# A nanobody against a Sphingomonas WYL domain-containing protein

The target was a WYL domain-containing protein from Sphingomonas: MTDTPAGDVPTVFEGIVRQRCLAATYNRTEVTLAPHIIYTRHGDLFIDGVVLERDGRPPKELKLGTFKLAGLTGLRLTPRAFKANPLFIPSDPKYADSTLMTVELG

The starting nanobody, numbered sequentially along its chain, was: EVQLVESGGGLVQPGRSLTLSCAASGSIDSSLLTGWYRQAPGKQRELVAAIFKTMTFYADSVKGRFTISRDNAKNSIYLQMNSLRPEDTALYYCARTSNRYGSLAYWGQGTQVTVSS

Modelled complex:
Amino acid sequence: MTDTPAGDVPTVFEGIVRQRCLAATYNRTEVTLAPHIIYTRHGDLFIDGVVLERDGRPPKELKLGTFKLAGLTGLRLTPRAFKANPLFIPSDPKYADSTLMTVELG
Amino acid sequence: EVQLVESGGGLVQPGRSLTLSCAASGSIDSSLLTGWYRQAPGKQRELVAAIFKTMTFYADSVKGRFTISRDNAKNSIYLQMNSLRPEDTALYYCARTSNRYGSLAYWGQGTQVTVSS
Repeated sequence: MTDTPAGDVPTVFEGIVRQRCLAATYNRTEVTLAPHIIYTRHGDLFIDGVVLERDGRPPKELKLGTFKLAGLTGLRLTPRAFKANPLFIPSDPKYADSTLMTVELG
Repeated sequence: EVQLVESGGGLVQPGRSLTLSCAASGSIDSSLLTGWYRQAPGKQRELVAAIFKTMTFYADSVKGRFTISRDNAKNSIYLQMNSLRPEDTALYYCARTSNRYGSLAYWGQGTQVTVSS
């Protein structure tokens, strides 16, 4: 279990509240993601978000990815805006009783 | 339906302390994220501090100076603000996620904090 830097969680909250994409390195890949939810699982923090870029290139298909927050290095807020994506289902049982914050739907 | 009412704002000199309070109209459920946000003139609202269960979170700009706490008996969340600076001047809002989807659905009216010589 890796340490989560103290400043990473507020950055995720800000991305969710302001609907701004985050950039980070994950598994040696630079990703740009739209954070839709931050939640706990077994004492670890996870983010589900729509990946908009991998190593500067858009994916062939948009997907809702799951990221362990401790594995996101160099995490920072970007000026890129997003809107809540239908791929995110906030009522999914996987999030029950574990959710810190979700994106505002609208 | 939940109402959140902030209080404790005011005009203070730099370096001084202030405690903000947020009273809720119902029980504060510790499994729902509750926190403080602030908005300075001409800026977007930003997170200051939040509490979820036993976990607390702070913006980098306030870490080490501000402390969030919860008093379940009083249905209240507090923000202790020490070593205040002019850049802390803002309207401070209390906000809580909804228990349905976890979005920030409930906001107070705000309490003004002004830090000035």

Every structure and outcome here came from computation, and none from an experiment.

## CDR1 and CDR2 near target T99 and T40

The first variant carried the binder mutations S31Y and F52I, and was predicted to hold the target far more weakly than the start, our initial reference. S31 had only grazed target T99, whereas F52 had rested against target T99 and L100. The variant could not be placed reliably. Losing the aromatic ring was a plausible cause, but the added tyrosine could also have been responsible.

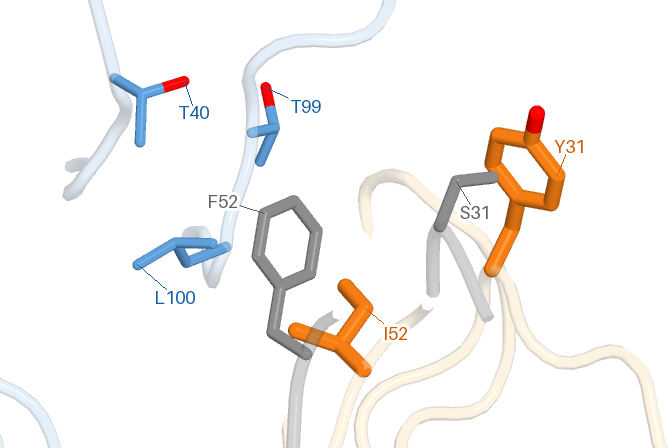
S31Y and F52I near target T40, T99 and L100, with old side chains in gray, new ones in orange and target residues in blue. Dashes in these pictures mark polar contacts in a single prediction; the discussion ignores those that don't recur across predictions.

M55Q, in CDR2, was modelled as a strongly affinity-reducing change. The methionine had made only glancing contact with target T40, yet glutamine left no credible complex. The site may have preferred a nonpolar side chain, though so light a contact hardly explained the size of the loss.

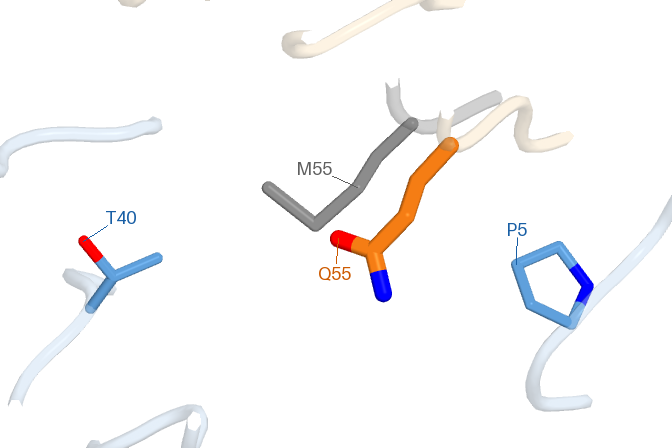
M55Q beside target P5 and T40.

## CDR3 along target T102

With Y101F and S103P, the binder was expected to bind much less strongly. Y101 had leaned on target P90, and both binder residues had hydrogen-bonded through their backbones to target T102. No dependable arrangement emerged. Proline lacks an amide hydrogen and restricts the backbone, so it may have disrupted this pairing, although the tyrosine hydroxyl was lost at the same time.

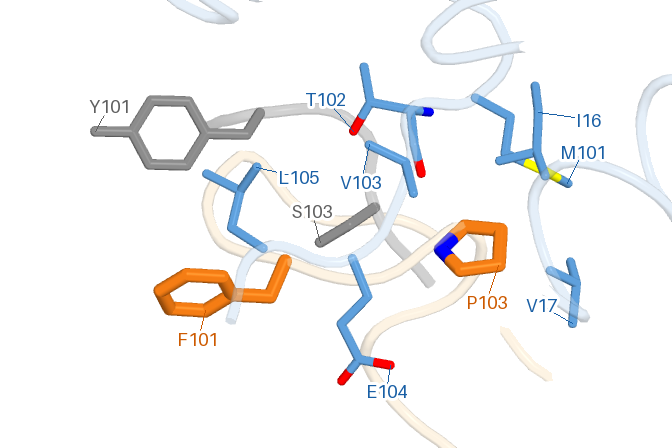
Y101F and S103P laid onto the reference pose, near target V17 and M101 through L105.

## The surface around target F13

The computed effect of A50K on binding was highly unfavorable. This CDR2 alanine had just reached target F13, and with lysine the binder's position became uncertain. A long, charged side chain probably fitted poorly so near a hydrophobic ring.

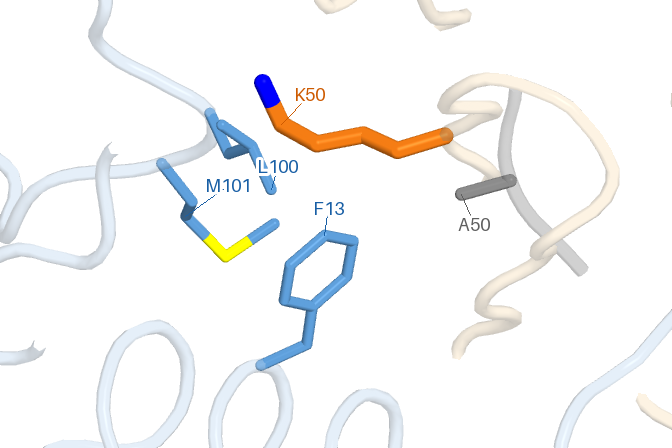
A50K beside target F13, L100 and M101.

Predicted binding dropped sharply with L33I and F57Y. L33 in CDR1 had nestled against target F13, L100 and M101, and F57 in CDR2 against target V9, F13 and L100. Both mutations looked conservative, yet no convincing complex formed, suggesting a patch sensitive to altered branching, an added hydroxyl or both.

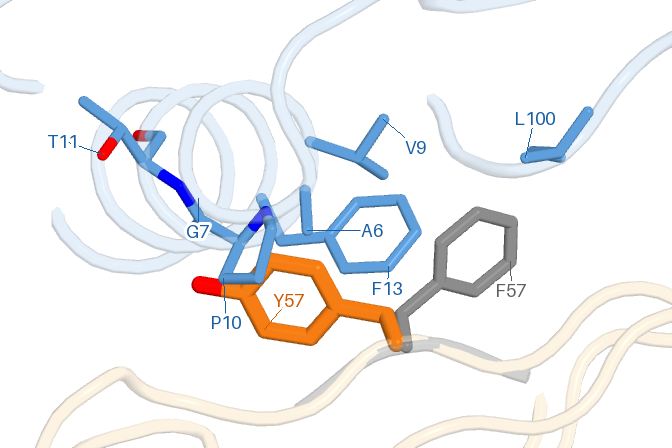
F57Y laid onto the reference pose, near target V9, P10, F13 and L100.

According to the model, L33A with L104M greatly decreased binding. Both leucines had touched target M101, with L33 also covering target F13 and L100. The new contacts could not be resolved. Alanine may have left a cavity, while flexible methionine may have been a poor substitute for leucine.

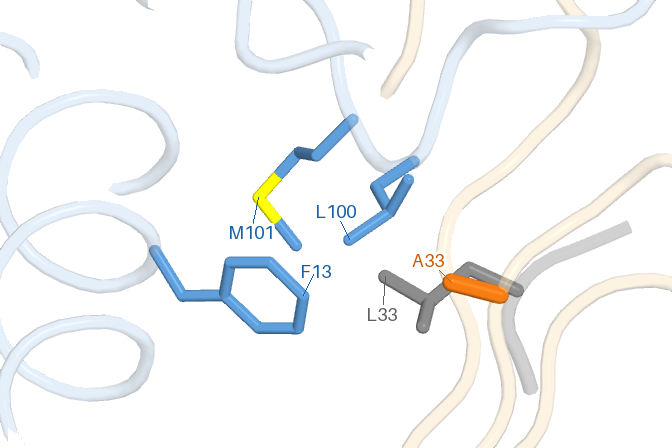
L33A beside target F13, L100 and M101.

With F57T and T97A, the predicted hold on the target was far weaker. The pair removed the ring lying against target V9, F13 and L100 and shortened a CDR3 residue that had brushed target L100. The binder found no clear seat, perhaps because too little hydrophobic surface remained.

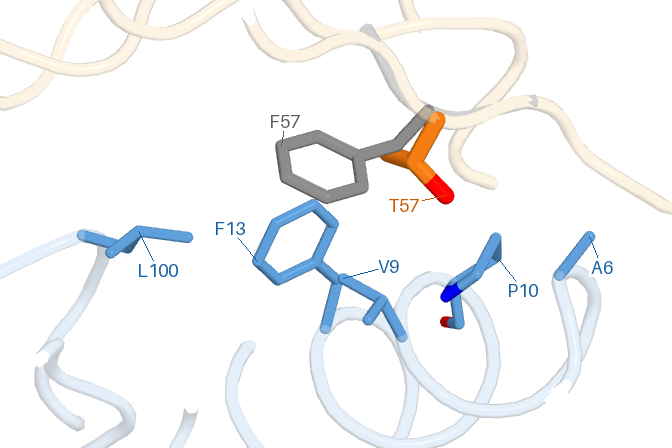
F57T laid onto the reference pose, near target V9, F13 and L100.

F57V alone came out as a large reduction in computed affinity. It too gave no trustworthy structure, and here position 57 was isolated. Valine kept the hydrophobic character, so the contact with target V9, F13 and L100 apparently needed the reach or flat face of phenylalanine.

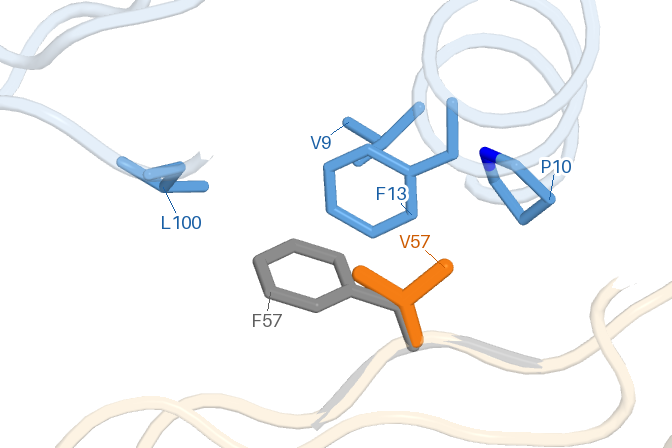
F57V laid onto the reference pose, near target V9, P10, F13 and L100.

A binder carrying A50Y and F57V was predicted to bind much less strongly. In principle, a ring at position 50, next to target F13, might have replaced the one removed at 57. The placement remained uncertain, however, with no sign of such compensation.

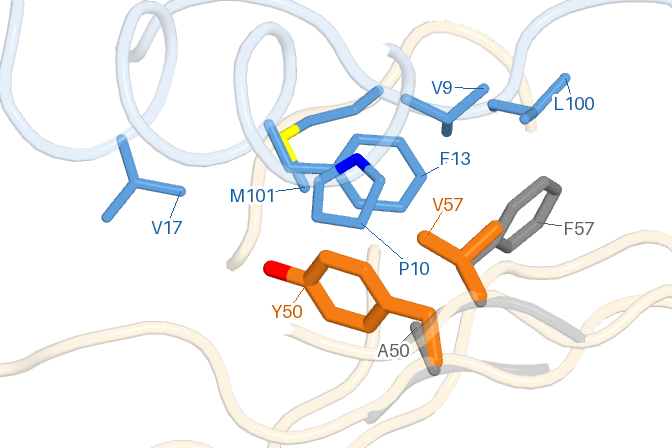
A50Y and F57V laid onto the reference pose, near target V9, F13, V17 and L100.

## The bases of CDR3 and CDR1

T97V had an unfavorable effect on modelled binding. Threonine had lightly touched target L100, and exchanging its hydroxyl for a methyl left the complex poorly defined. That marginal contact did not explain the loss.

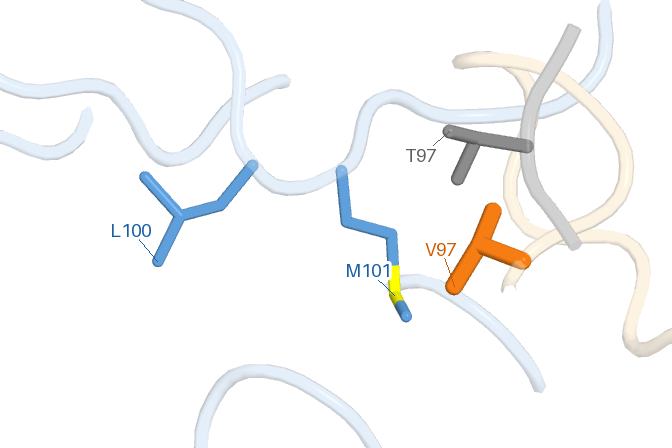
T97V beside target L100 and M101.

Predicted binding rose with T97K, which became the reference. Lysine lay against target L100 and M101, suggesting that its long aliphatic stem reached a surface that threonine and valine were too short to cover. Binder M55 also settled against target T40, R100 formed a salt bridge with target D97, and the G102 backbone gained a hydrogen bond to target T102. In exchange, Y101 lost its backbone bond to that threonine, and L33 its packing against target L100 and M101.

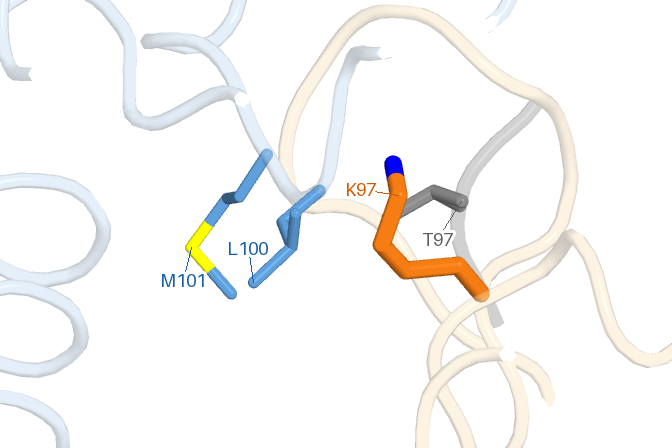
T97K beside target L100 and M101.

In the model, T34A increased binding, and it was carried forward with T97K. Neither residue at this CDR1 position touched the target consistently, so the effect was probably indirect. Binder S103 gained a hydrogen bond to target E104 while giving up contact with target V17 and backbone pairing with target T102. The salt bridge from binder R100 also disappeared.

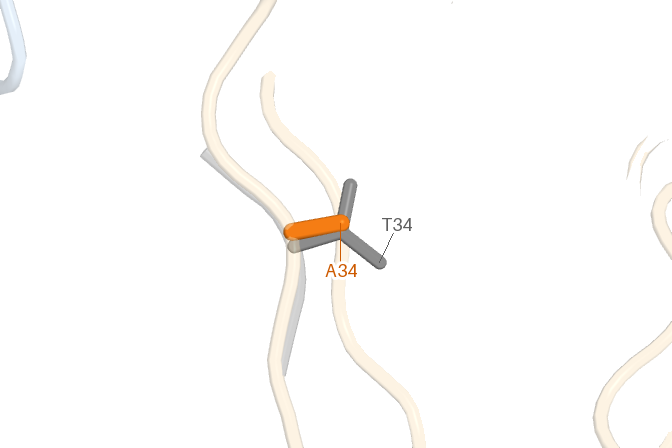
T34A, with no target residue close enough to be drawn.

## The loop flanks and target E104

With Y58I, the target was expected to be held far more weakly. This CDR2 tyrosine had skimmed target A6, G7 and P10, whereas isoleucine made no lasting contact. The binder shifted, and its K63 came away from target A6. The tyrosine may therefore have helped set the binding orientation.

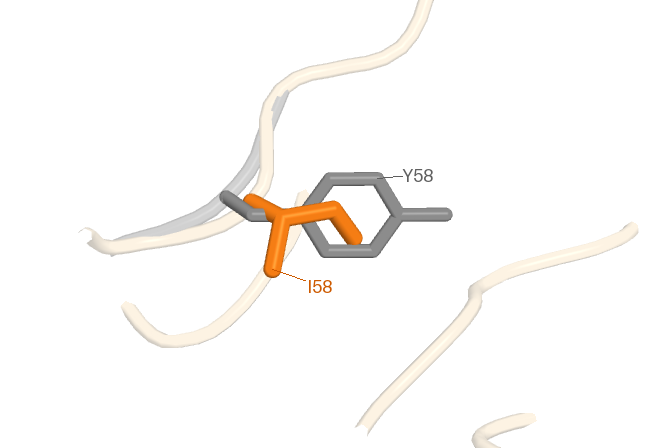
Y58I, with the old binder laid onto the new pose and no target residue close enough to be drawn.

T54L with S103N was computed to be affinity-reducing. Position 54 lost a faint contact with target M1. S103 had touched target M101 and hydrogen-bonded to target E104; asparagine instead bonded to the target T102 backbone and merely rested against the glutamate. Binder R100 regained its salt bridge, but G102 lost its bonds to target T102 and K97 its packing against target L100, which may have outweighed that gain.

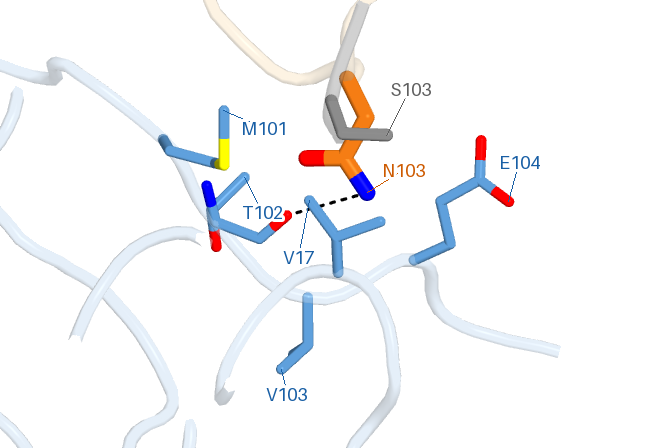
S103N beside target V17, M101, T102 and E104.

Given S30T and A105L, the binder was predicted to bind more strongly, and this variant became the reference. Neither position made persistent target contact before or after, so the cause was unclear. Binder D60 traded a hydrogen bond to the target G7 backbone for backbone pairing with target A6, which binder K63 no longer touched. S103 recovered its contact with target V17 and pairing with target T102, but lost a bond to target E104.

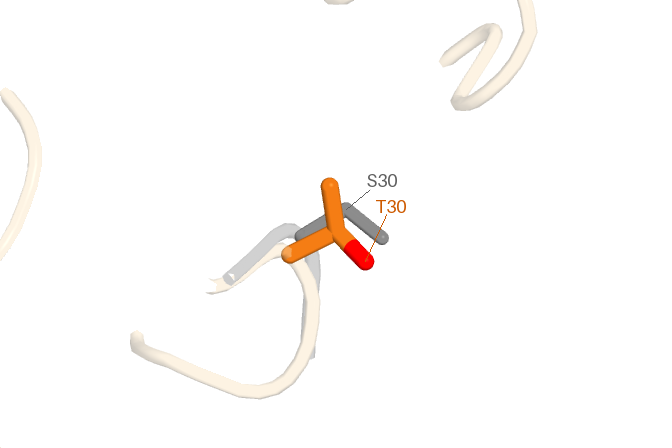
S30T, with no target residue close enough to be drawn.

The modelled effect of L104F with L105A was favorable, and both were kept, returning position 105 to alanine. L104 had lain against target E104 and bonded to it through the backbone; phenylalanine lay against target M101 instead. Position 105 still made no regular contact, and binder S103 lost its backbone pairing with target T102. Aromatic rings often sit well against methionine, which could explain the gain, although L104F was never tested alone.

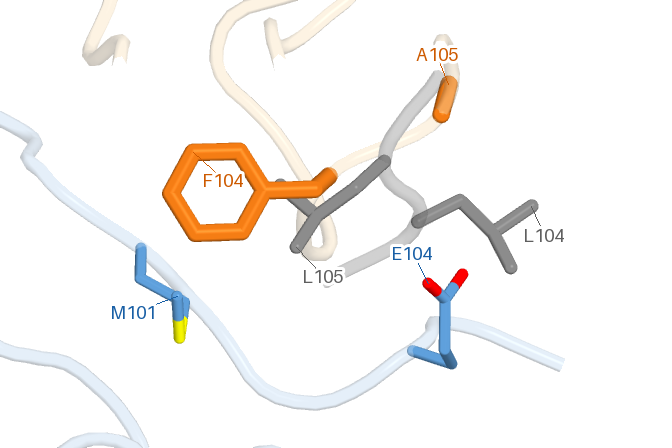
L104F and L105A near target M101 and E104.

## The surface around target V9 and L45

Computed binding fell steeply with F57Y and Y58F. In this reference, F57 sat against target V9, L45 and L100, while Y58 grazed target A6 and P10. Moving the hydroxyl from one ring to its neighbor left no reliable complex, possibly because it put a polar group among hydrophobic side chains.

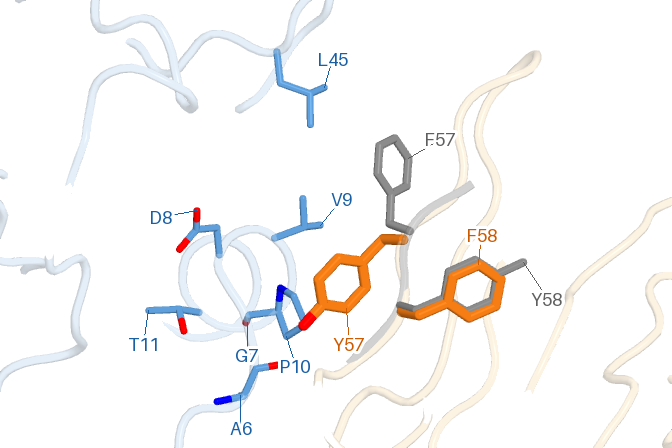
F57Y and Y58F laid onto the reference pose, near target A6, V9, P10 and L45.

According to the prediction, L33A with F57M greatly decreased binding. L33 had covered target F13 and L100, next to the surface occupied by F57, and the variant could not be positioned with confidence. Both replacements were nonpolar, suggesting again that size and shape mattered here.

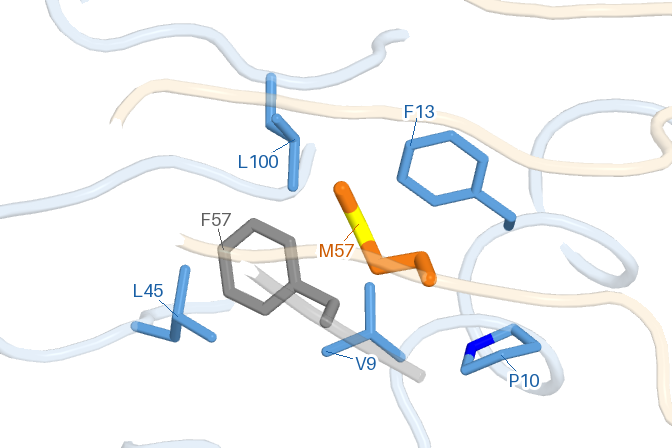
F57M beside target V9, F13, L45 and L100.

With L33H and F57Y, the modelled grip on the target was much weaker. Both mutations brought polar groups to positions that had faced target V9, F13, L45 and L100, and no well-defined complex resulted. Burying those groups without hydrogen-bond partners may have been costly, though their effects could not be separated.

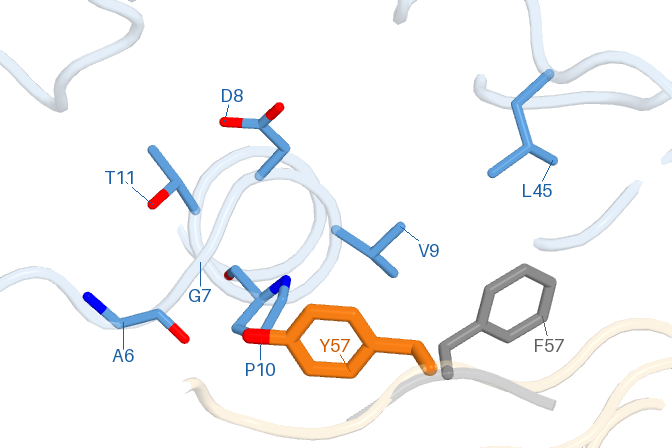
F57Y laid onto the reference pose, near target V9, P10 and L45.

## The whole interface

The best design carried S30T, T34A, T97K and L104F, and was predicted to bind far better than the start, through a confidently modelled interface: EVQLVESGGGLVQPGRSLTLSCAASGSIDTSLLAGWYRQAPGKQRELVAAIFKTMTFYADSVKGRFTISRDNAKNSIYLQMNSLRPEDTALYYCARKSNRYGSFAYWGQGTQVTVSS

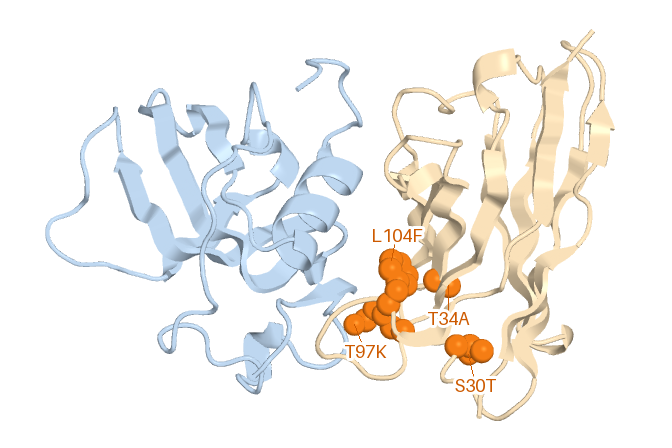
The final complex, with the target in pale blue, the binder in pale orange and side chains that differ from the start as orange spheres.

The predictions favored closely fitted hydrophobic side chains around target F13 and L100. Binder L33 touched both, L47 covered target P10 and F13, and F52 and F57 converged on target L100, with M55 against target T40 and L45. A long side chain at 97, as in lysine, also suited target L100, and the best design placed an aromatic ring at 104 against target M101.

Polar contacts completed the favored arrangement. In CDR3, G102 paired with the target T102 backbone, S103 bonded to target E104, and R100 and Y101 engaged target P90. Binder Q44, K53 and D60 hydrogen-bonded to target R18, D97 and A6, respectively.

The predictions disfavored lysine at binder position 50, glutamine at 55, valine at 57 or 97, and isoleucine at 58. On the weaker evidence of paired mutations, they also favored keeping L33, F52 and S103. Every variant that replaced F57 had much poorer predicted binding, even when the replacement was aromatic or nonpolar.